User: The target is the 23S rRNA methyltransferase RlmJ from Pseudomonas.

Target sequence: RRVAVHLGEGWHVPRALLPVAEKRAVMLIDPPFEQLDEMKRCAVALKETIGRMRQTVAAIWYPIKDPRLLRRFYQDLAETGAPKLLRVELYVHPLDTPASLNGSGLAIANPPWGLEEELRELMPYLADKLGQTQGSWKMDWLIAE

Starting minibinder: MKIIVFENFIVIIFKGDDDDDDEREIAEVLRFITEPFLSRVNKKMTKKDIVLEVKKVAEEFEQ

This is the structural model for those sequences.
């Protein structure tokens, strides 16, 4: 059986499942962001993931709303110990727009070879297609080699 | 490829048969999910939708 579904939030997952006997794993971290502490929990989960299996490819999806919460989130991500951490963000409103959701982002630990180049081609297309007032995008390394 | 789903996590485990194949599969998974994930700024995408995208990639690589 290829797909298993479990009851529960999954914050225990890095400790319970990693390291796997197989060589490679991808961890997609995607809470609903309905609670204030979930950005911190994502960073903690990433840190635990990397600590248990250094080569795990992990991606955290996060909303872009409050720049103060984002600044602390980025600081927490930089402290996770990931060997590499790529930040990719899409903005559908100007960043100074007072809206509930100005954009979204992916923080990708250990991105596979070639992904940065592929995203550099994809992101201008997404920004143009999904922008509400004026779409834009950003990609940079929070942790480089 | 094995997929394990929790409320806040999706774990994808690759068998490690061939390092180059695993790297290619991982890149395809991330490329295929990037657009749906980032597009959620305009419309909510459920865990079910994300799992379906990952399954499509897995089925291609098992053929």
């Amino acid at each position: 059986r290829r797909v298993a579904v479990h009851l529960g939030e999954g914050w225990h997952v890095p400790r319970a499942l990693l390291p796997v006997a197989e060589k490679r794993a991808v961890m997609l971290i995607d809470p609903p962001f309905e609670q204030l502490d979930e950005m911190k929990r994502c960073a903690v989960a990433l840190k635990e993931t990397i600590g248990r299996m250094r080569q795990t490819v992990a991606a955290i999806w996060y909303p872009i709303k409050d720049p103060r919460l984002l600044r602390r989130f980025y600081q927490d991500l930089a402290e996770t110990g990931a060997p590499k951490l790529l930040r990719v963000e899409l903005y559908v409103h100007p960043l100074d727009t007072p809206a509930s959701l100005n954009g979204s982002g992916l923080a990708i630990a250990n991105p596979p070879w070639g992904l940065e180049e592929e995203l550099r081609e994809l992101m201008p297309y997404l920004a143009d297609k999904l922008g509400q007032t004026q779409g834009s995008w950003k990609m940079d390394w929070l942790i480089a080699e | 490829m094995k997929i394990i789903v929790f409320e806040n996590f999706i774990v994808i485990i690759f068998k490690g048969d061939d390092d180059d194949d695993d790297e290619r599969e991982i890149a395809e998974v991330l490329r295929f999910i990037t657009e749906p994930f980032l597009s959620r700024v305009n419309k909510k995408m459920t865990k079910k939708d994300i799992v379906l995208e990952v399954k499509k990639v897995a089925e291609e690589f098992e053929q």

All structures and outcomes here are computed predictions, untested by experiment.

What does the binder mutation R40F do?

Model: The modelled interface deteriorates, so the parent sequence stays. R40, on the binder's first helix, forms a salt bridge with target D30 and lies against W61. Phenylalanine cannot pair with the acid and finds no lasting contact of its own, which probably explains the loss.

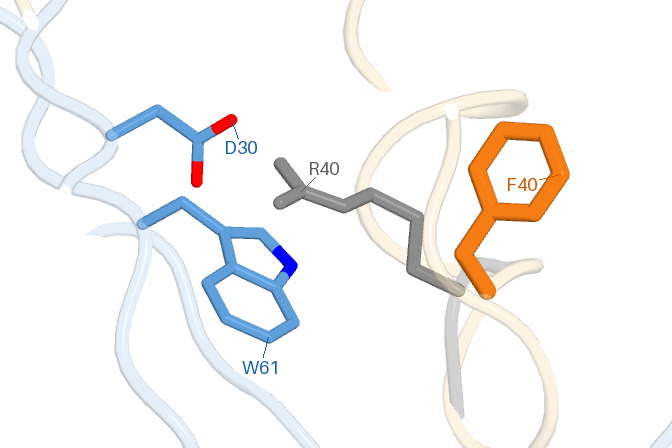
R40F beside target D30 and W61, with the old side chain gray, the new one orange and target residues blue. Here and below, any dashes link polar atoms that lie close in one sampled model; the description keeps to bonds found in a majority of the models.

User: What about F9N, S39F and E62F together?

Model: This mutant comes out far behind, with no reliable predicted placement on the target. In the parent, F9 on the second strand sits among target V13, M27 and I29, a greasy patch that may suit polar asparagine poorly. But helical E62 also gives up a salt bridge with target R2, and S39 gains bulk near target L130, so the cause is unresolved.

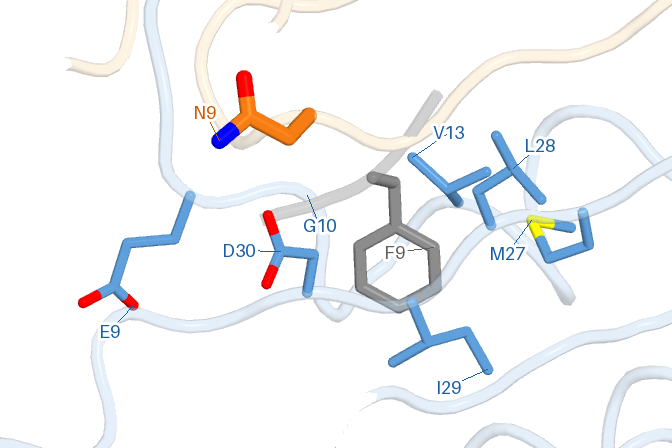
F9N laid onto the parent's pose, near target V13, M27 and I29.

User: And F6Y, F9M and V41P?

Model: The modelled interface improves, and this becomes the parent sequence. On the first strand, Y6 trades contact with target L17 for E9. M9 stays hydrophobic and keeps target G10, W11, V13 and M27, though it touches less than phenylalanine does. In the first helix, P41 retains target V92 and G103 and exchanges L101 for S104. No single mutation can take the credit.

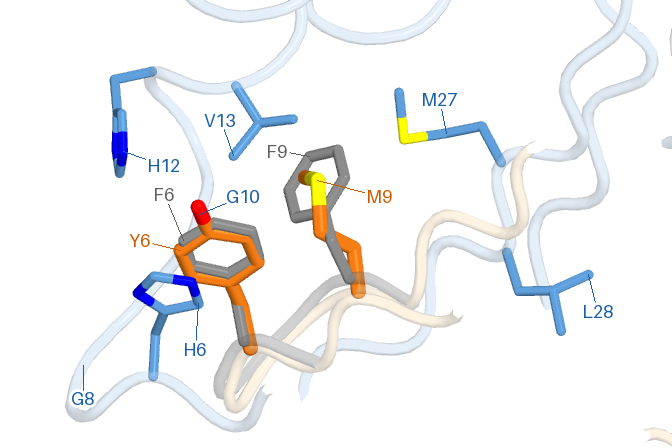
F9M and F6Y with target H6, G10, H12, V13 and M27.

User: How do V5I, I26F and K47A fare?

Model: They are predicted to weaken binding greatly and are dropped. I5 preserves the strand pairing with target A4 and H6, and position 47 has no stable contact before or after. On the first helix, I26 fits among target R24, V26, V57 and P112, whereas F26 keeps only V26 and P112. The ring may fit badly there, although it is not tested alone.

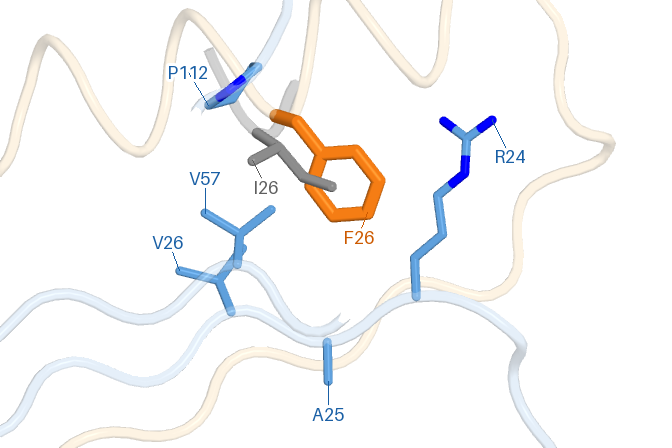
I26F among target R24, V26, V57 and P112.

User: What happens with A27R?

Model: It comes out ahead in the prediction and is carried forward. Alanine at this first-helix position touches only target P112. Arginine extends along G114 and L115, hydrogen-bonds to the W113 backbone and forms a salt bridge with E118. Its long stem and positive tip seem well matched to a loop with an acid just beyond it.

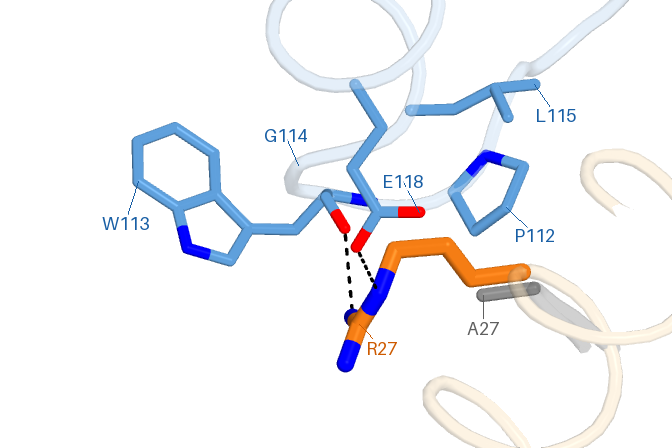
A27R with target P112, W113, G114, L115 and E118.

User: And I13K?

Model: The prediction is essentially unchanged, so the parent keeps I13. On the second strand, lysine touches target V20 and E22 just as isoleucine does, and adds a salt bridge to E22. That pairing brings no evident gain, perhaps because water competes for both charges.

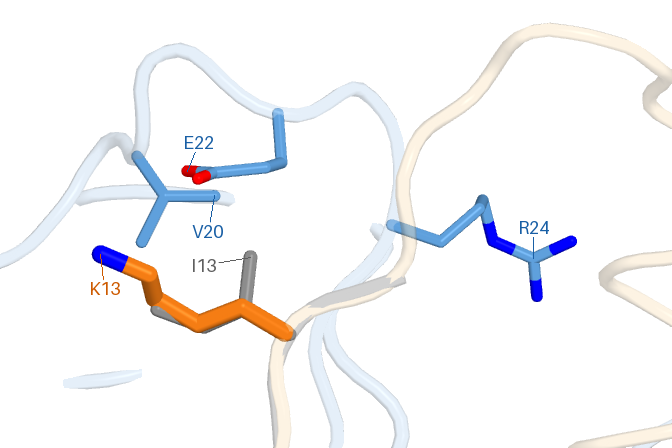
I13K near target V20, E22 and R24.

User: What do K2R and M9F do?

Model: They finish about level with the parent sequence in the prediction, and neither is kept. Binder K2 only grazes the target, while its replacement pairs with target E22. Restoring F9 reaches target P14, I29 and A45 but loses V13. Either hydrophobic residue seems acceptable at position 9, and extra contacts need not mean a better design.

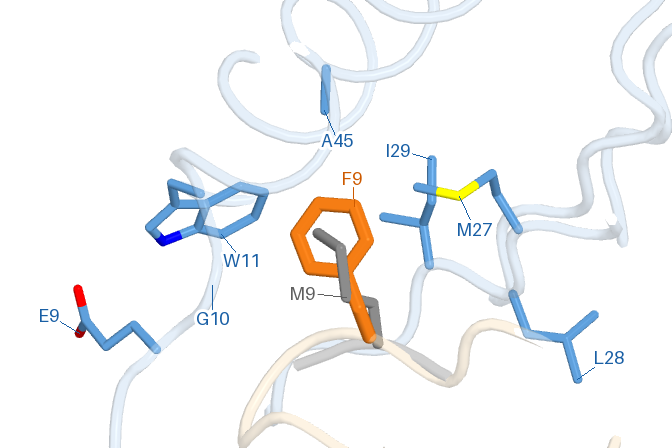
M9F with target G10, W11, M27, I29 and A45.

User: How about T34D?

Model: The modelled interface deteriorates sharply. T34, midway along the first helix, rests against target L106, L119 and L122, and aspartate keeps only L106. Placing a charge among leucines, with nothing to replace the water around it, is probably costly. T34 stays.

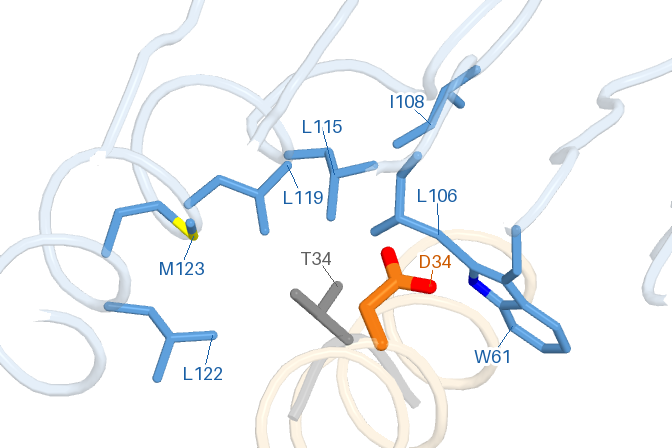
T34D among target L106, L119 and L122.

User: What about V11A, I13M and L30Q?

Model: The mutant falls far behind in the prediction and is set aside. On the second strand, A11 keeps target M27 but loses L17, while M13 has the same neighbours as isoleucine. Helical L30 sits against target P112 and L115, which glutamine merely brushes. Lost hydrophobic packing at positions 11 and 30 is a plausible cause, but their effects cannot be separated.

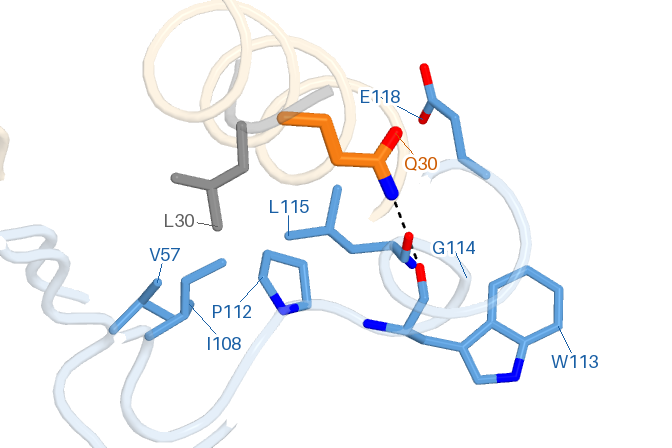
L30Q near target P112, L115 and E118.

User: What does E7R do?

Model: It is predicted to strengthen binding and joins the parent sequence. Position 7, in the turn between the binder's strands, keeps its backbone hydrogen bond with target G8. Arginine adds salt bridges to target E9 and E34, so a positive charge appears to suit this acidic patch better than a negative one.

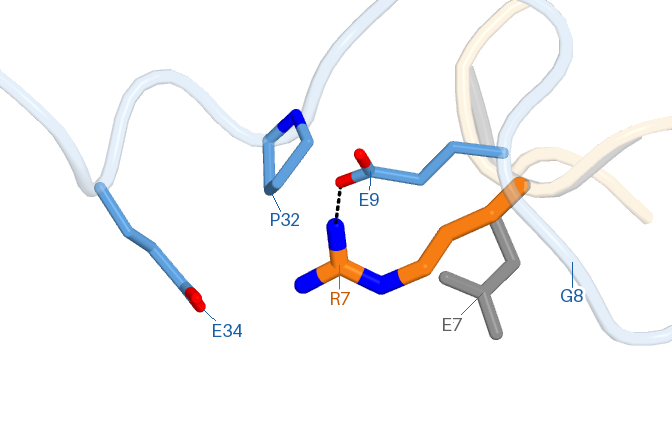
E7R with target G8, E9, P32 and E34.

User: And K15D with K55E?

Model: The pair comes out ahead in the prediction, and both are kept. Loop residue 15 goes from skimming target E22 to skimming K23, and residue 55, on the second helix, touches target V3 either way. Binder V51 also gains contact with V3. These small shifts do not clearly explain the improvement or show which mutation matters.

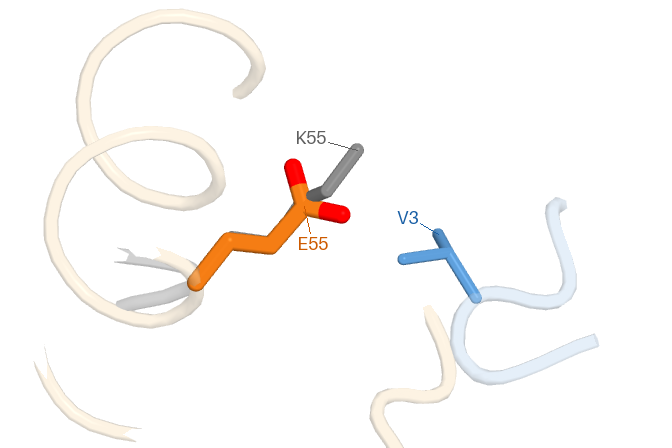
K55E beside target V3.

User: How do N8G and R40K fare?

Model: Binding is predicted to weaken greatly, so the parent stands. In the turn, N8 touches target E9, G10, W11 and P31 and hydrogen-bonds to the G10 backbone. Glycine retains only the backbone bond to target D30 and may loosen the turn. K40 here preserves the contacts with target D30 and W61, which points toward N8G without isolating it.

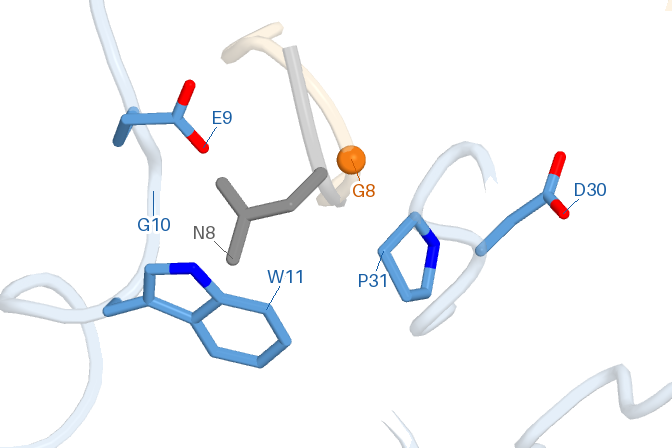
N8G with target E9, G10, W11, D30 and P31.

User: What about R40K alone?

Model: The modelled interface deteriorates, though less severely, and R40 stays. This time lysine loses the salt bridge to target D30 and hardly reaches W61. As phenylalanine also falls behind, the site seems to favor arginine's combination of charge and a flat group that can lie against tryptophan.

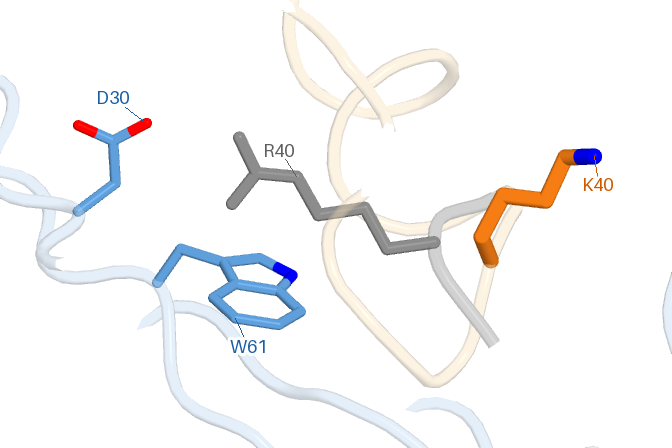
R40K beside target D30 and W61.

User: And E35H?

Model: The prediction puts it far behind the parent. E35, on the first helix, lies against target L126 and K129 and forms a salt bridge with the lysine. Histidine, mostly uncharged, keeps only L126, and binder R7 loses its salt bridges as well. The acid appears important and is retained.

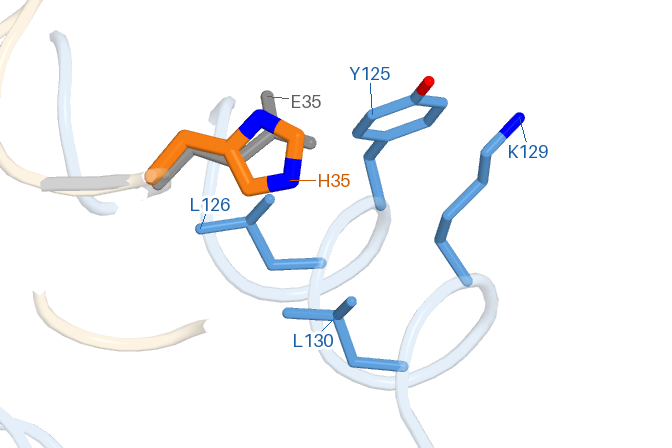
E35H near target Y125, L126, K129 and L130.

User: What happens with V11Y and I12L?

Model: The modelled interface deteriorates markedly, and both are dropped. Y11 reaches beyond target M27 to V13, L17 and L18. L12 keeps its backbone bond with target V26 but loses L28. Both mutations remove beta-branched residues, which favor strands, and tyrosine may crowd the site, but the contacts alone do not settle the cause.

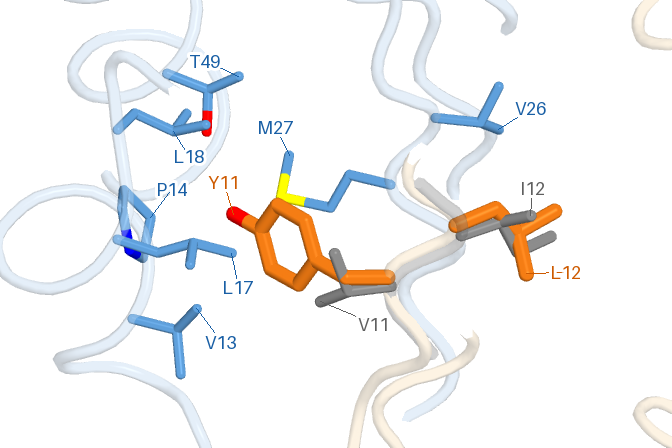
V11Y and I12L with target V13, L17, L18, V26 and M27.

User: How about N42F?

Model: It is predicted to weaken binding substantially. N42, toward the end of the first helix, hydrogen-bonds to target Q132 and the L130 backbone. Phenylalanine can make neither bond and leans on target V92 instead, apparently a poor exchange. The parent keeps N42.

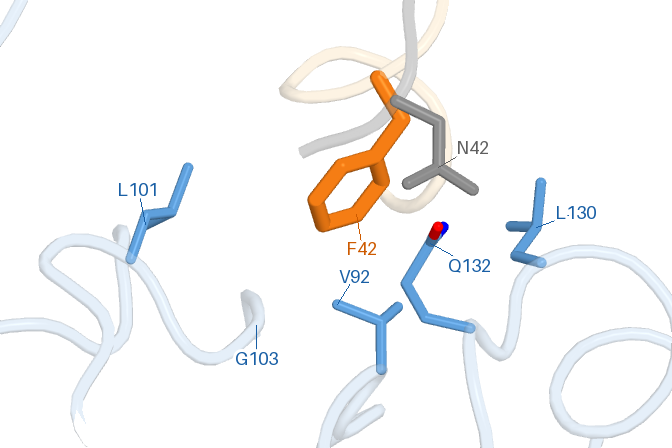
N42F with target V92, L130 and Q132.

User: What does I13A do?

Model: This mutant comes out far behind in the prediction and is not kept. I13 touches target K23 in the current parent, whereas alanine touches V20 and E22, and binder R7 loses its salt bridges. The local contacts explain little. Since lysine is tolerated in an earlier parent, this strand position may need a side chain larger than a methyl group.

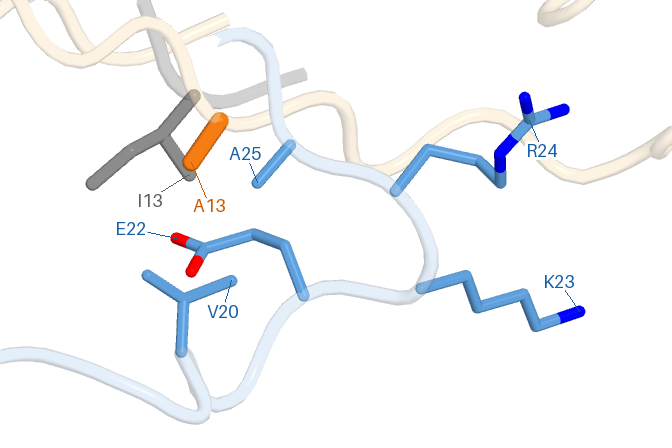
I13A near target V20, E22 and K23.

User: And L30M with N42F?

Model: The modelled interface deteriorates greatly, leaving the parent in place. M30 keeps target P112 and L115 and adds V57. F42 meets target V92, L101 and G103 but again forfeits the hydrogen bonds. N42F alone causes a large loss, so the effect of L30M remains unclear.

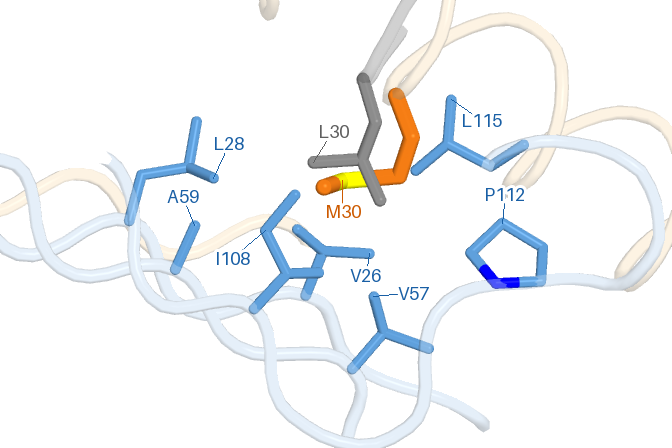
L30M among target V57, P112 and L115.

User: Which design is best overall, and what does this target want from a binder?

Model: The best carries F6Y, E7R, F9M, K15D, A27R, V41P and K55E. It comes out far ahead of the start in the prediction, with a confidently modelled interface.

Final sequence: MKIIVYRNMIVIIFDGDDDDDDEREIREVLRFITEPFLSRPNKKMTKKDIVLEVEKVAEEFEQ

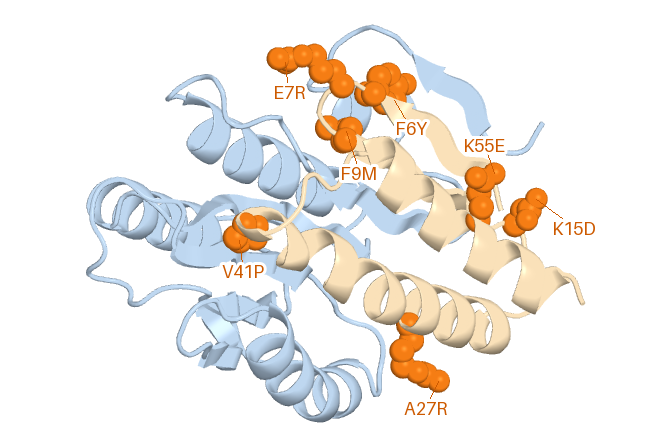
The final complex, with the target pale blue, the binder pale orange and side chains that differ from the start as orange spheres.

The predictions favor a binder hairpin that pairs backbone to backbone with the target's strands, through I3 and V5 on one side and I10, I12 and F14 on the other. They favor methionine or phenylalanine at binder position 9, a sizeable side chain at 13 and, less certainly, asparagine at 8 and beta-branched residues at 11 and 12.

Along the binder's first helix, uncharged I26, L30, T34, F37 and L38 cover a largely hydrophobic surface. Around this core, the predictions favor specific polar partners: arginine at 7 for target E9 and E34, at 27 for E118 and at 40 for D30, glutamate at 35 for K129, and asparagine at 42 for Q132 and the L130 backbone.

They disfavor an acid at binder position 34, alanine at 13, histidine at 35, lysine at 40, and phenylalanine in place of the polar side chains at 40 or 42. Phenylalanine at 26 and polar residues at 9 or 30 also look risky, though that evidence comes only from combined mutations.